The binder covers a mostly helical surface of a MarR family DNA-binding transcriptional regulator from Eubacteriales. That surface comprises a hydrophobic patch of aromatic and aliphatic side chains, a helix presenting a glutamate, a glutamine and a tyrosine, and a more polar stretch toward the C-terminus.

Target sequence: MRQEEECCLACFVKIDKVYQKLCSQSVSEYGFTPNEIVVMMFLANSEGLKSASEIAQYRNISKGLIARSVDSLSEKGYLTADRDKNDRRLVRLQLTKKSEEIVERIRRCRKEFVEELHREIPEEDLKILHRTASIMNQNVESFLNKSSVKTDDLTG

The starting design, a 65-residue minibinder: PKYGRILMKKKRFGFTYILDFNNKLFVYKEGSDKPRIFKLSKKQSQFFIKQMEFLDFLFDDIVEQ

The predicted pose of the binder on its target:
């Protein structure tokens, strides 16, 4: 059981590492650090108000490292950082037009990576896996309903 | 239901998952407006985020806008 858990985690770690490497390679002539790429992709895929704290929590990266990447990207013209006049602790981050080509390259890289990851996997097998995961998710919900009382303030 | 600022929102397997910045996970079953609420540790929240991203790779491109 522990070996199976380690195998699943190791597989995900390998997938993430390969993906991050390919993304860096796709924009290598720009000289971005990995954390700069993380910031750009987070902002590209996020809606609403975004801050360095949000990125740091989502990616589990220190606020200091994110702040350095934000400062670097801002100085290079890839994002703007504006302090909210009503809440000076809030800094709003937004990608500029200059970032669009980088984001498009990374998204194209992701699409190609996913296609390669799926190579030689029959589409039927992916459908079966999805159905199995759905059933397991339903079964887990049944266990949570039986043992949970926090979301229901009363029995009826 | 009252959730803080959204850290991640995903719709999968007939459910909507909302993870907020306070590490609360809200799970809405399709057709229901009453979520089940789970308070996660920091480690559990990070694990949940990574599992959802893995599922993005496994089942679909999802990320295109």
């Amino acid at each position: 059981m522990r070996q199976e858990e380690e195998c699943c985690l190791a597989c995900f770690v390998k997938i993430d590492k390969v993906y991050q490497k390919l993304c860096s390679q796709s924009v290598s002539e720009y000289g971005f650090t990995p954390n700069e790429i993380v910031v750009m992709m987070f902002l590209a895929n996020s809606e609403g108000l975004k801050s360095a704290s949000e990125i740091a929590q989502y990616r589990n990266i220190s606020k200091g490292l994110i702040a350095r990447s934000v400062d670097s990207l801002s100085e290079k013209g890839y994002l703007t950082a504006d302090r909210d006049k009503n809440d000076r602790r809030l800094v709003r981050l937004q990608l500029t037009k200059k970032s669009e080509e980088i984001v498009e390259r990374i998204r194209r890289c992701r699409k190609e990576f996913v296609e390669e990851l799926h190579r030689e996997i029959p589409e039927e097998d992916l459908k079966i896996l999805h159905r199995t995961a759905s059933i397991m998710n339903q079964n887990v919900e049944s266990f949570l309903n039986k043992s949970s009382v926090k979301t229901d303030d009363l029995t009826g | 239901p009252k959730y803080g600022r959204i850290l991640m929102k995903k719709k999968r397997f007939g459910f909507t998952y909302i993870l907020d910045f306070n590490n609360k996970l809200f799970v809405y079953k399709e057709g229901s407006d009453k979520p089940r609420i789970f308070k996660l540790s920091k480690k559990q929240s990070q694990f949940f985020i990574k599992q959802m991203e893995f599922l993005d790779f496994l089942f679909d491109d999802i990320v295109e806008q």

All structures and changes in binding described here come from computer prediction, with nothing measured at the bench.

At the start, the binder's helix sets Phe54 and Phe57 on the hydrophobic patch. Its Arg5, Leu7, Met8, Phe21, Ile49 and Glu53 gather around target Glu54, Gln57 and Tyr58, while its Phe13, Phe15 and Arg36 follow the target from His130 to Asn145. Each mutant is made from, and compared with, the best design so far, which I call the template. Mutations are always in the binder.

The first mutant is Arg5→Tyr + Leu7→Ile. Arg5, in a loop, forms a salt bridge with target Glu54, and Leu7, on the first strand, rests against target Gln57 and Tyr58. Predicted binding is much weaker, and the binder cannot be placed reliably. Losing the charge pair could be responsible, as could moving the branch point of the leucine, but the two effects cannot be separated here.

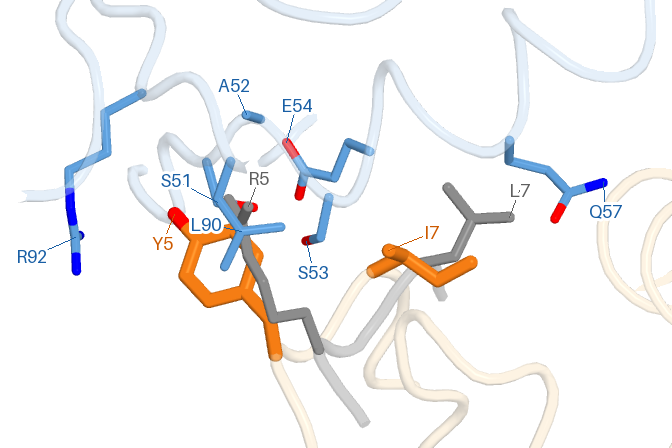
Arg5→Tyr + Leu7→Ile near target Ser51, Glu54 and Gln57, with old side chains in gray, new ones in orange and target residues in blue. Dashes in these pictures mark polar contacts in a single prediction; the discussion ignores those that don't recur across predictions.

Phe54→Tyr + Phe57→Val alters the binder's helix. Phe54 touches target Phe12 and Ile15, and Phe57 sits among target Ile15, Tyr19, Arg110, Phe113, Val114 and Leu117. This mutant ranks lower than the starting design. With no trustworthy pose to inspect, I can only suggest that valine underfills the patch, or that the tyrosine hydroxyl is poorly suited to nonpolar surroundings.

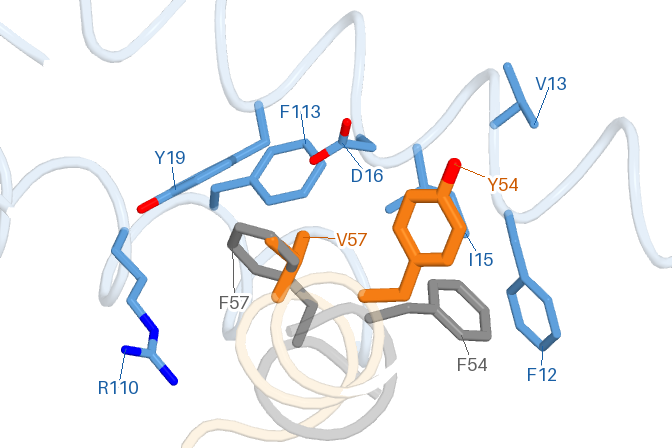
Phe54→Tyr + Phe57→Val, with target Phe12, Ile15, Tyr19, Arg110 and Phe113.

Phe21→Met changes a loop residue that lies against target Glu54 and Gln57 and makes a backbone hydrogen bond to the latter. Predicted binding is much stronger, and this mutant becomes the template. Methionine keeps those contacts and also reaches target Ser53. Nearby, binder Arg5 gains a hydrogen bond to target Ser51, and binder Leu7 now touches target Glu54. A slim, flexible side chain probably fits this polar surface better than a rigid ring and lets its neighbours settle closer.

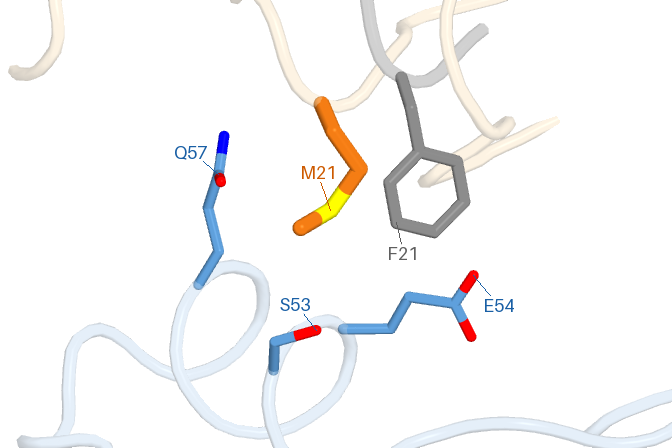
Phe21→Met beside target Ser53, Glu54 and Gln57.

Met21→Lys + Val63→Phe replaces that methionine, on target Ser53, Glu54 and Gln57, along with a tail residue that has no lasting contact. The pair is predicted to be strongly deleterious and gives no dependable pose. A charge at position 21 may be costly to bury, or the added ring may disturb the tail. Met21 stays.

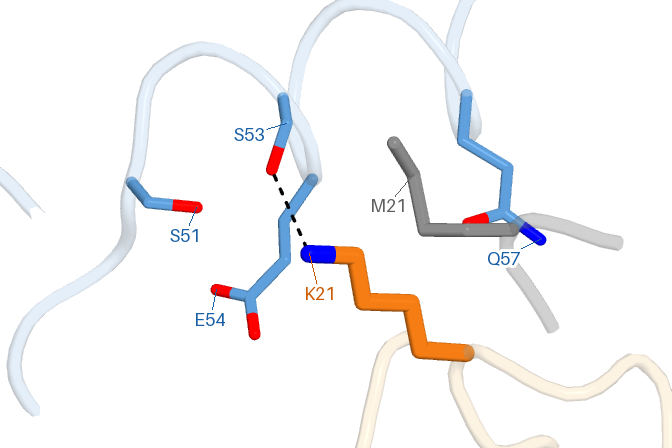
Met21→Lys, with target Ser51, Ser53, Glu54 and Gln57.

In Ile49→Gln, the residue replaced is on the binder's helix and leans on target Tyr58. The mutant ranks far lower. Its placement is uncertain, but a polar amide is likely a poor substitute for a hydrocarbon side chain against the tyrosine ring.

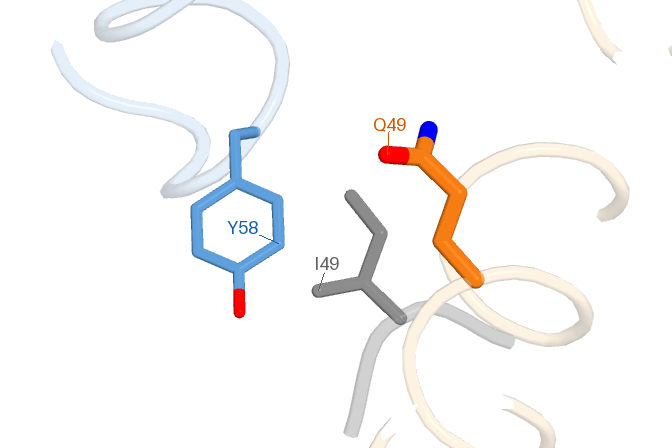
Ile49→Gln next to target Tyr58.

Leu7→Val shortens the strand residue that contacts target Glu54, Gln57 and Tyr58. The result is much weaker predicted binding, with no well-defined complex. Valine is hydrophobic and generally comfortable in a strand, so the likely problem is that it lacks leucine's reach and shape.

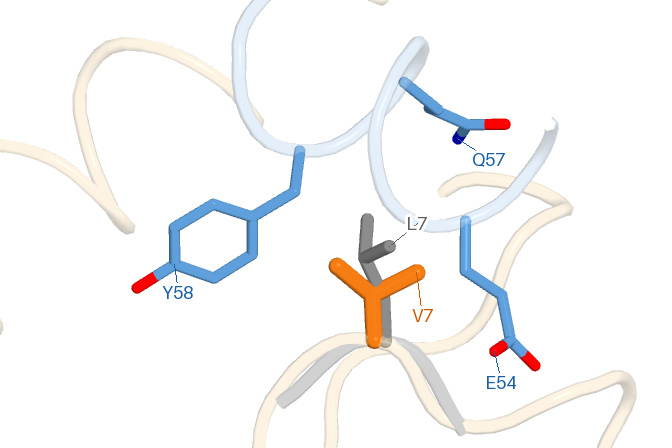
Leu7→Val laid onto the template's pose, with target Glu54, Gln57 and Tyr58.

Met21→Lys + Phe57→Leu changes both the loop on target Ser53, Glu54 and Gln57 and the ring in the hydrophobic patch. It ranks far below the template. Lys21 hydrogen-bonds to target Ser53 and still touches Glu54, but holds Gln57 only through the backbone hydrogen bond. Leu57 keeps target Tyr19, Arg110 and Phe113 while losing Phe12, Ile15, Val114, Leu117 and the backbone hydrogen bond to His118. Binder Asp56 and Asp60 pick up polar contacts with target Arg110, which apparently do not make up for poorer packing at the two sites.

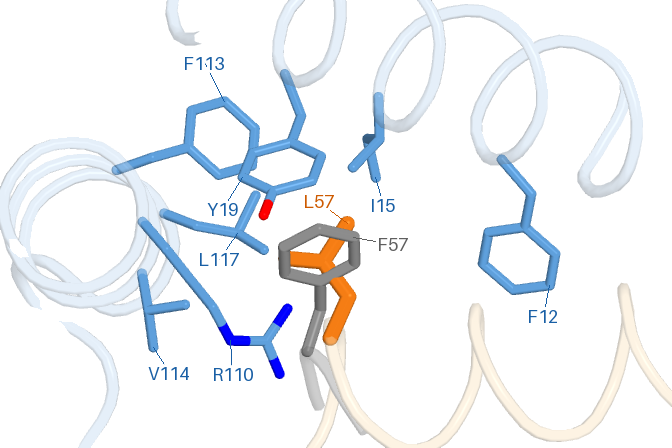
Phe57→Leu from the double mutant, among target Ile15, Tyr19, Arg110, Phe113 and Leu117.

Leu7→Val + Glu53→Lys pairs the shorter strand residue with a charge reversal on the helix. In the template, Glu53 touches target Phe12, hydrogen-bonds to target Tyr58, which Leu7 also contacts, and forms a salt bridge with target Arg59. Predicted binding is far weaker, and no reliable pose emerges. Lysine might repel the arginine, but the valine alone already produces a large drop, so this says little about position 53.

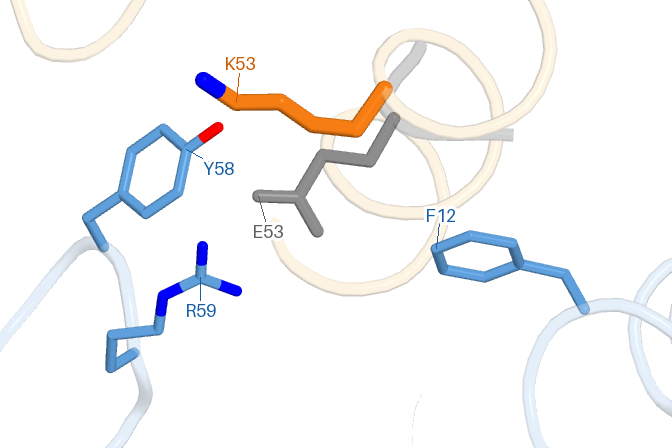
Glu53→Lys laid onto the template's pose, with target Phe12, Tyr58 and Arg59.

Phe57→Leu now appears alone, replacing the ring that spans the patch from target Phe12 and Ile15 to Val114 and Leu117. It is predicted to be deleterious. Leucine again reaches only target Tyr19, Arg110 and Phe113, and the binder's aspartates again engage that arginine. Hydrophobicity seems insufficient without the breadth of an aromatic ring. The drop is smaller than with Lys21 present, suggesting that the lysine carries its own cost.

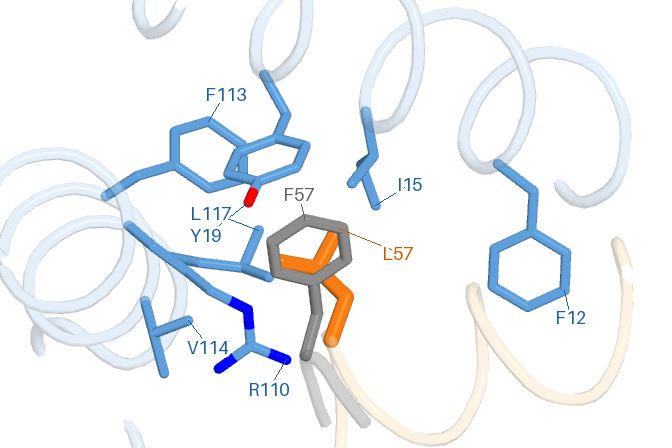
Phe57→Leu alone, with target Phe12, Ile15, Tyr19, Arg110, Phe113, Val114 and Leu117.

Lys39→Arg keeps the positive charge at a position on the fourth strand that touches target Thr155. The mutation is predicted to be neutral and is not carried forward. Arginine makes no persistent contact, so this touch near the end of the target chain probably contributes little.

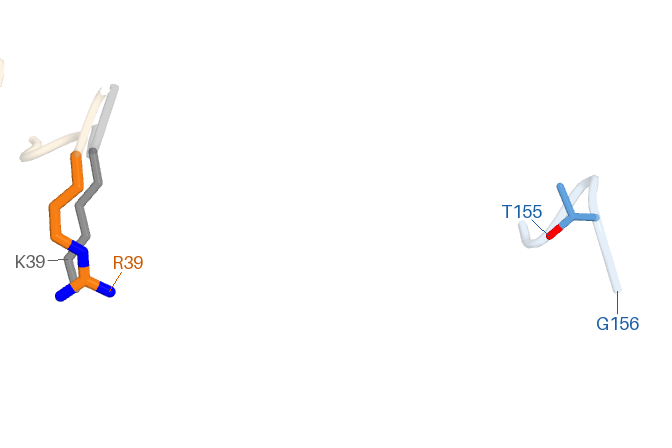
Lys39→Arg near target Thr155 and Gly156.

Leu7→Phe puts a ring in place of the leucine on target Glu54, Gln57 and Tyr58. This mutant ranks far lower, and its binding mode is unresolved. Since a larger side chain fares as badly as a smaller one, the site appears to select for shape.

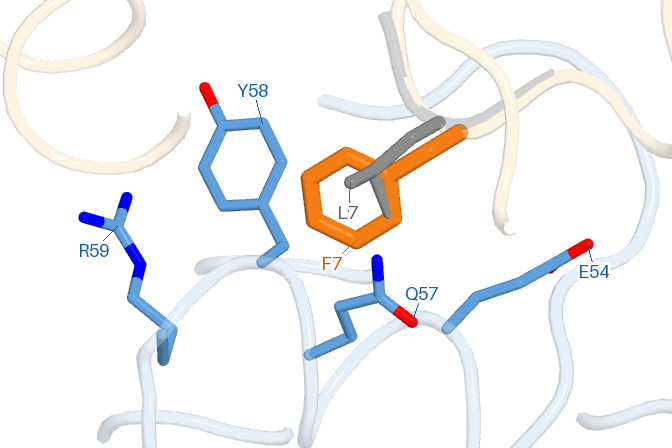
Leu7→Phe laid onto the template's pose, with target Glu54, Gln57, Tyr58 and Arg59.

Asp60→Ala + Asp61→Gly removes two negative charges from the loop after the binder's helix. Asp60 has no stable partner, and Asp61 only grazes target Val114. The pair is predicted to be beneficial, and both mutations join Met21 in the template. Ala60 rests on target Val114, binder Ile62 and Glu64 reach target His130, and binder Lys50 forms a salt bridge with target Asp16, although some contacts with target Phe12 and Leu144 are lost. Removing carboxylates beside a hydrophobic patch, perhaps helped by glycine's flexibility, may let the tail lie down on the target. Neither mutation can be credited alone.

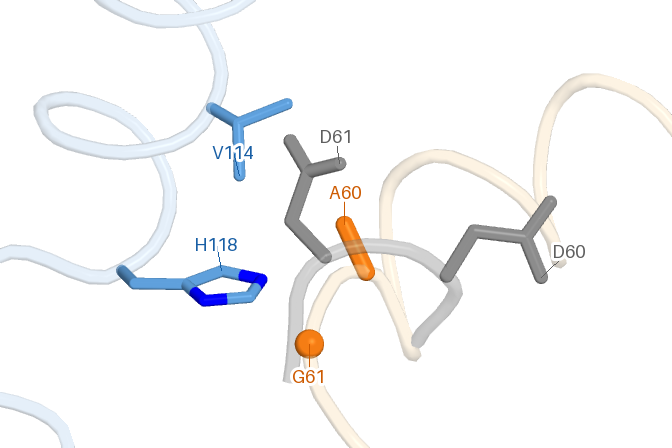
Asp60→Ala + Asp61→Gly beside target Val114 and His118.

Asn23→Gln + Phe57→Gln lengthens a third-strand residue that hydrogen-bonds to target Gln57, and puts an amide in place of the ring on the hydrophobic patch. Predicted binding is much weaker, without a credible pose. A polar group on that patch is the more obvious suspect, given the leucine result at binder position 57, though the hydrogen bond from position 23 may also suffer.

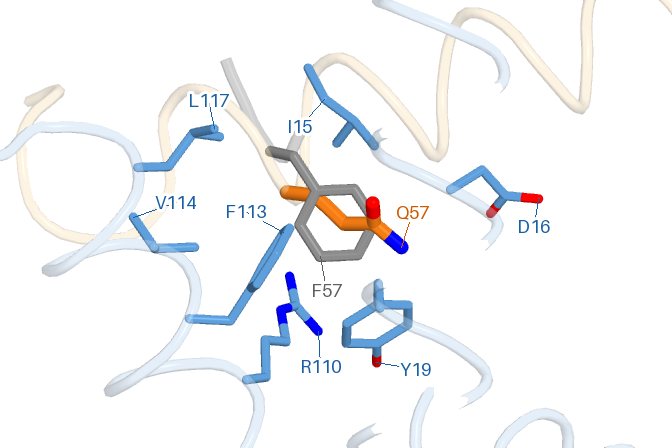
Phe57→Gln among target Ile15, Tyr19, Phe113, Val114 and Leu117.

Arg36→His + Phe57→Trp enlarges that same ring and replaces a fourth-strand arginine, which forms a salt bridge with target Glu141, touches Leu144 and hydrogen-bonds to Asn145. The mutant ranks about level with the template, which is retained. Tryptophan reproduces the contacts of phenylalanine, including the backbone hydrogen bond to target His118. His36 hydrogen-bonds to target Glu141 and stays against Leu144. Both substitutions look tolerable, although a gain at one site could mask a loss at the other.

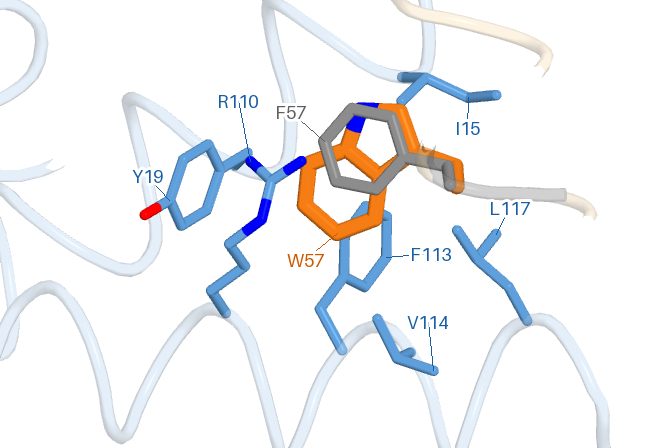
Phe57→Trp among target Ile15, Tyr19, Arg110, Phe113, Val114 and Leu117.

Pro1→Glu changes the binder's N-terminal residue, which has no regular contact with the target. Predicted binding is essentially unchanged, and the template keeps its proline. The glutamate finds no partner either, which presumably explains the lack of effect.

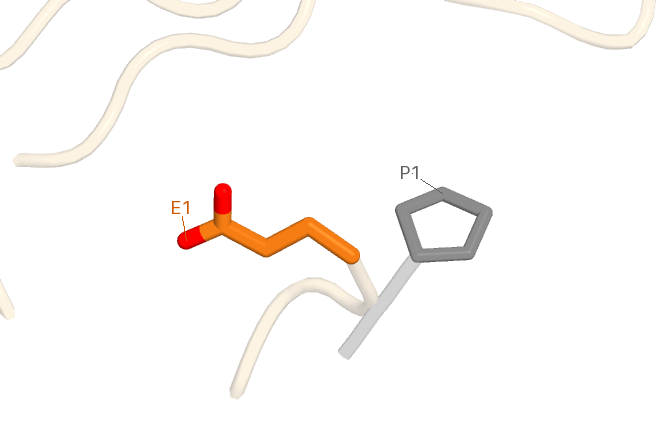
Pro1→Glu, with no target residue close enough to be drawn.

Leu7→Ala trims the side chain on target Glu54, Gln57 and Tyr58 to a methyl group. It is predicted to be strongly deleterious. Alanine only brushes target Gln57 and Tyr58. Binder Arg5 also loses its packing against target Glu54, and binder Met21 its backbone hydrogen bond to target Gln57, so the leucine seems to help seat its neighbours.

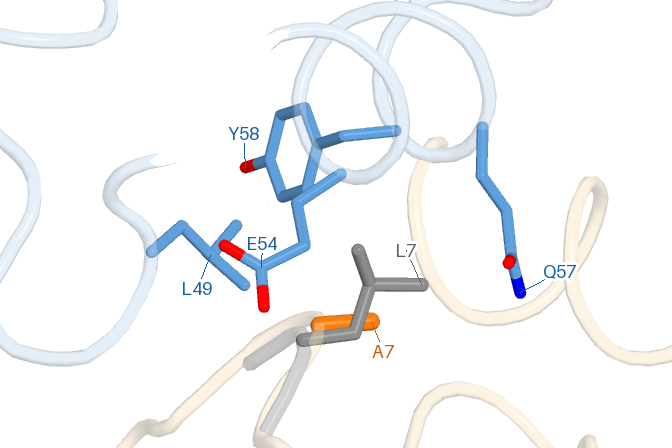
Leu7→Ala, with target Leu49, Glu54, Gln57 and Tyr58.

Arg5→Asn + Phe13→Trp involves two loops. Arg5 pairs with target Glu54, hydrogen-bonds to Ser51 and touches Leu90, while Phe13 lies along target His130, Ala133, Ser134 and Asn137. The mutant ranks lower. Trp13 keeps that packing and adds a hydrogen bond to target His130, but a backbone hydrogen bond to target Gln138 is gone. Asn5 hardly reaches target Glu54. Loss of the arginine's network is the likelier cause, though no single mutant confirms it.

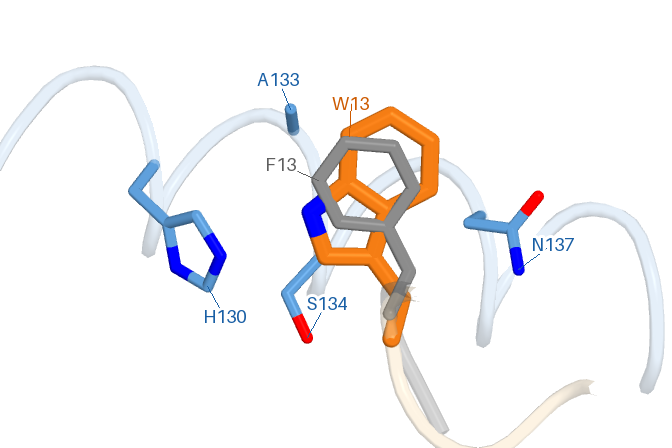
Phe13→Trp against target His130, Ala133, Ser134 and Asn137.

The best design overall carries Phe21→Met + Asp60→Ala + Asp61→Gly. Its predicted binding is much stronger than that of the starting design, and its interface is modelled with confidence.

Final sequence: PKYGRILMKKKRFGFTYILDMNNKLFVYKEGSDKPRIFKLSKKQSQFFIKQMEFLDFLFAGIVEQ

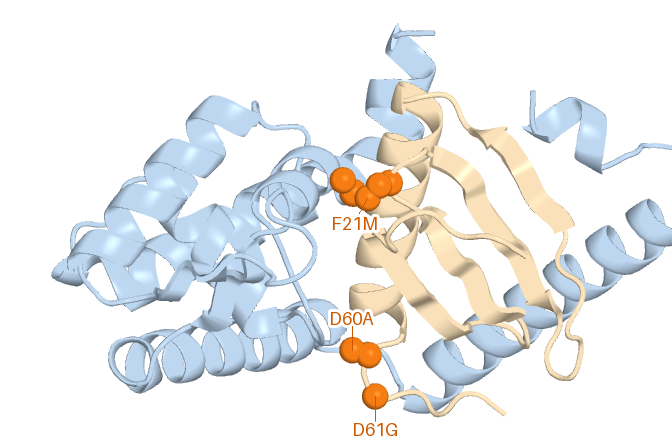
The whole final complex, with the target in pale blue, the binder in pale orange and side chains that differ from the start as orange spheres.

For this target, the predictions favor a close fit around the helix bearing Glu54, Gln57 and Tyr58. On the binder, that means leucine at position 7, methionine in preference to phenylalanine or lysine at 21, and a nonpolar residue such as isoleucine at 49. Binder Arg5 and Glu53 supply charges complementary to target Glu54 and Arg59, though their mutations are seen only in pairs.

On the hydrophobic patch around target Ile15, Tyr19, Phe113 and Leu117, the predictions favor a large aromatic at binder position 57, either phenylalanine or apparently tryptophan, with Phe54 alongside and small, uncharged residues at 60 and 61. Binder Phe13, Phe15 and Arg36 cover the target's C-terminal stretch, where histidine seems acceptable at 36, and positions 1 and 39 appear to matter little. The changes to avoid are shrinking or enlarging binder Leu7, putting polar groups on the hydrophobic contacts, giving up the ring at position 57, and placing a pair of acidic residues just after the binder's helix.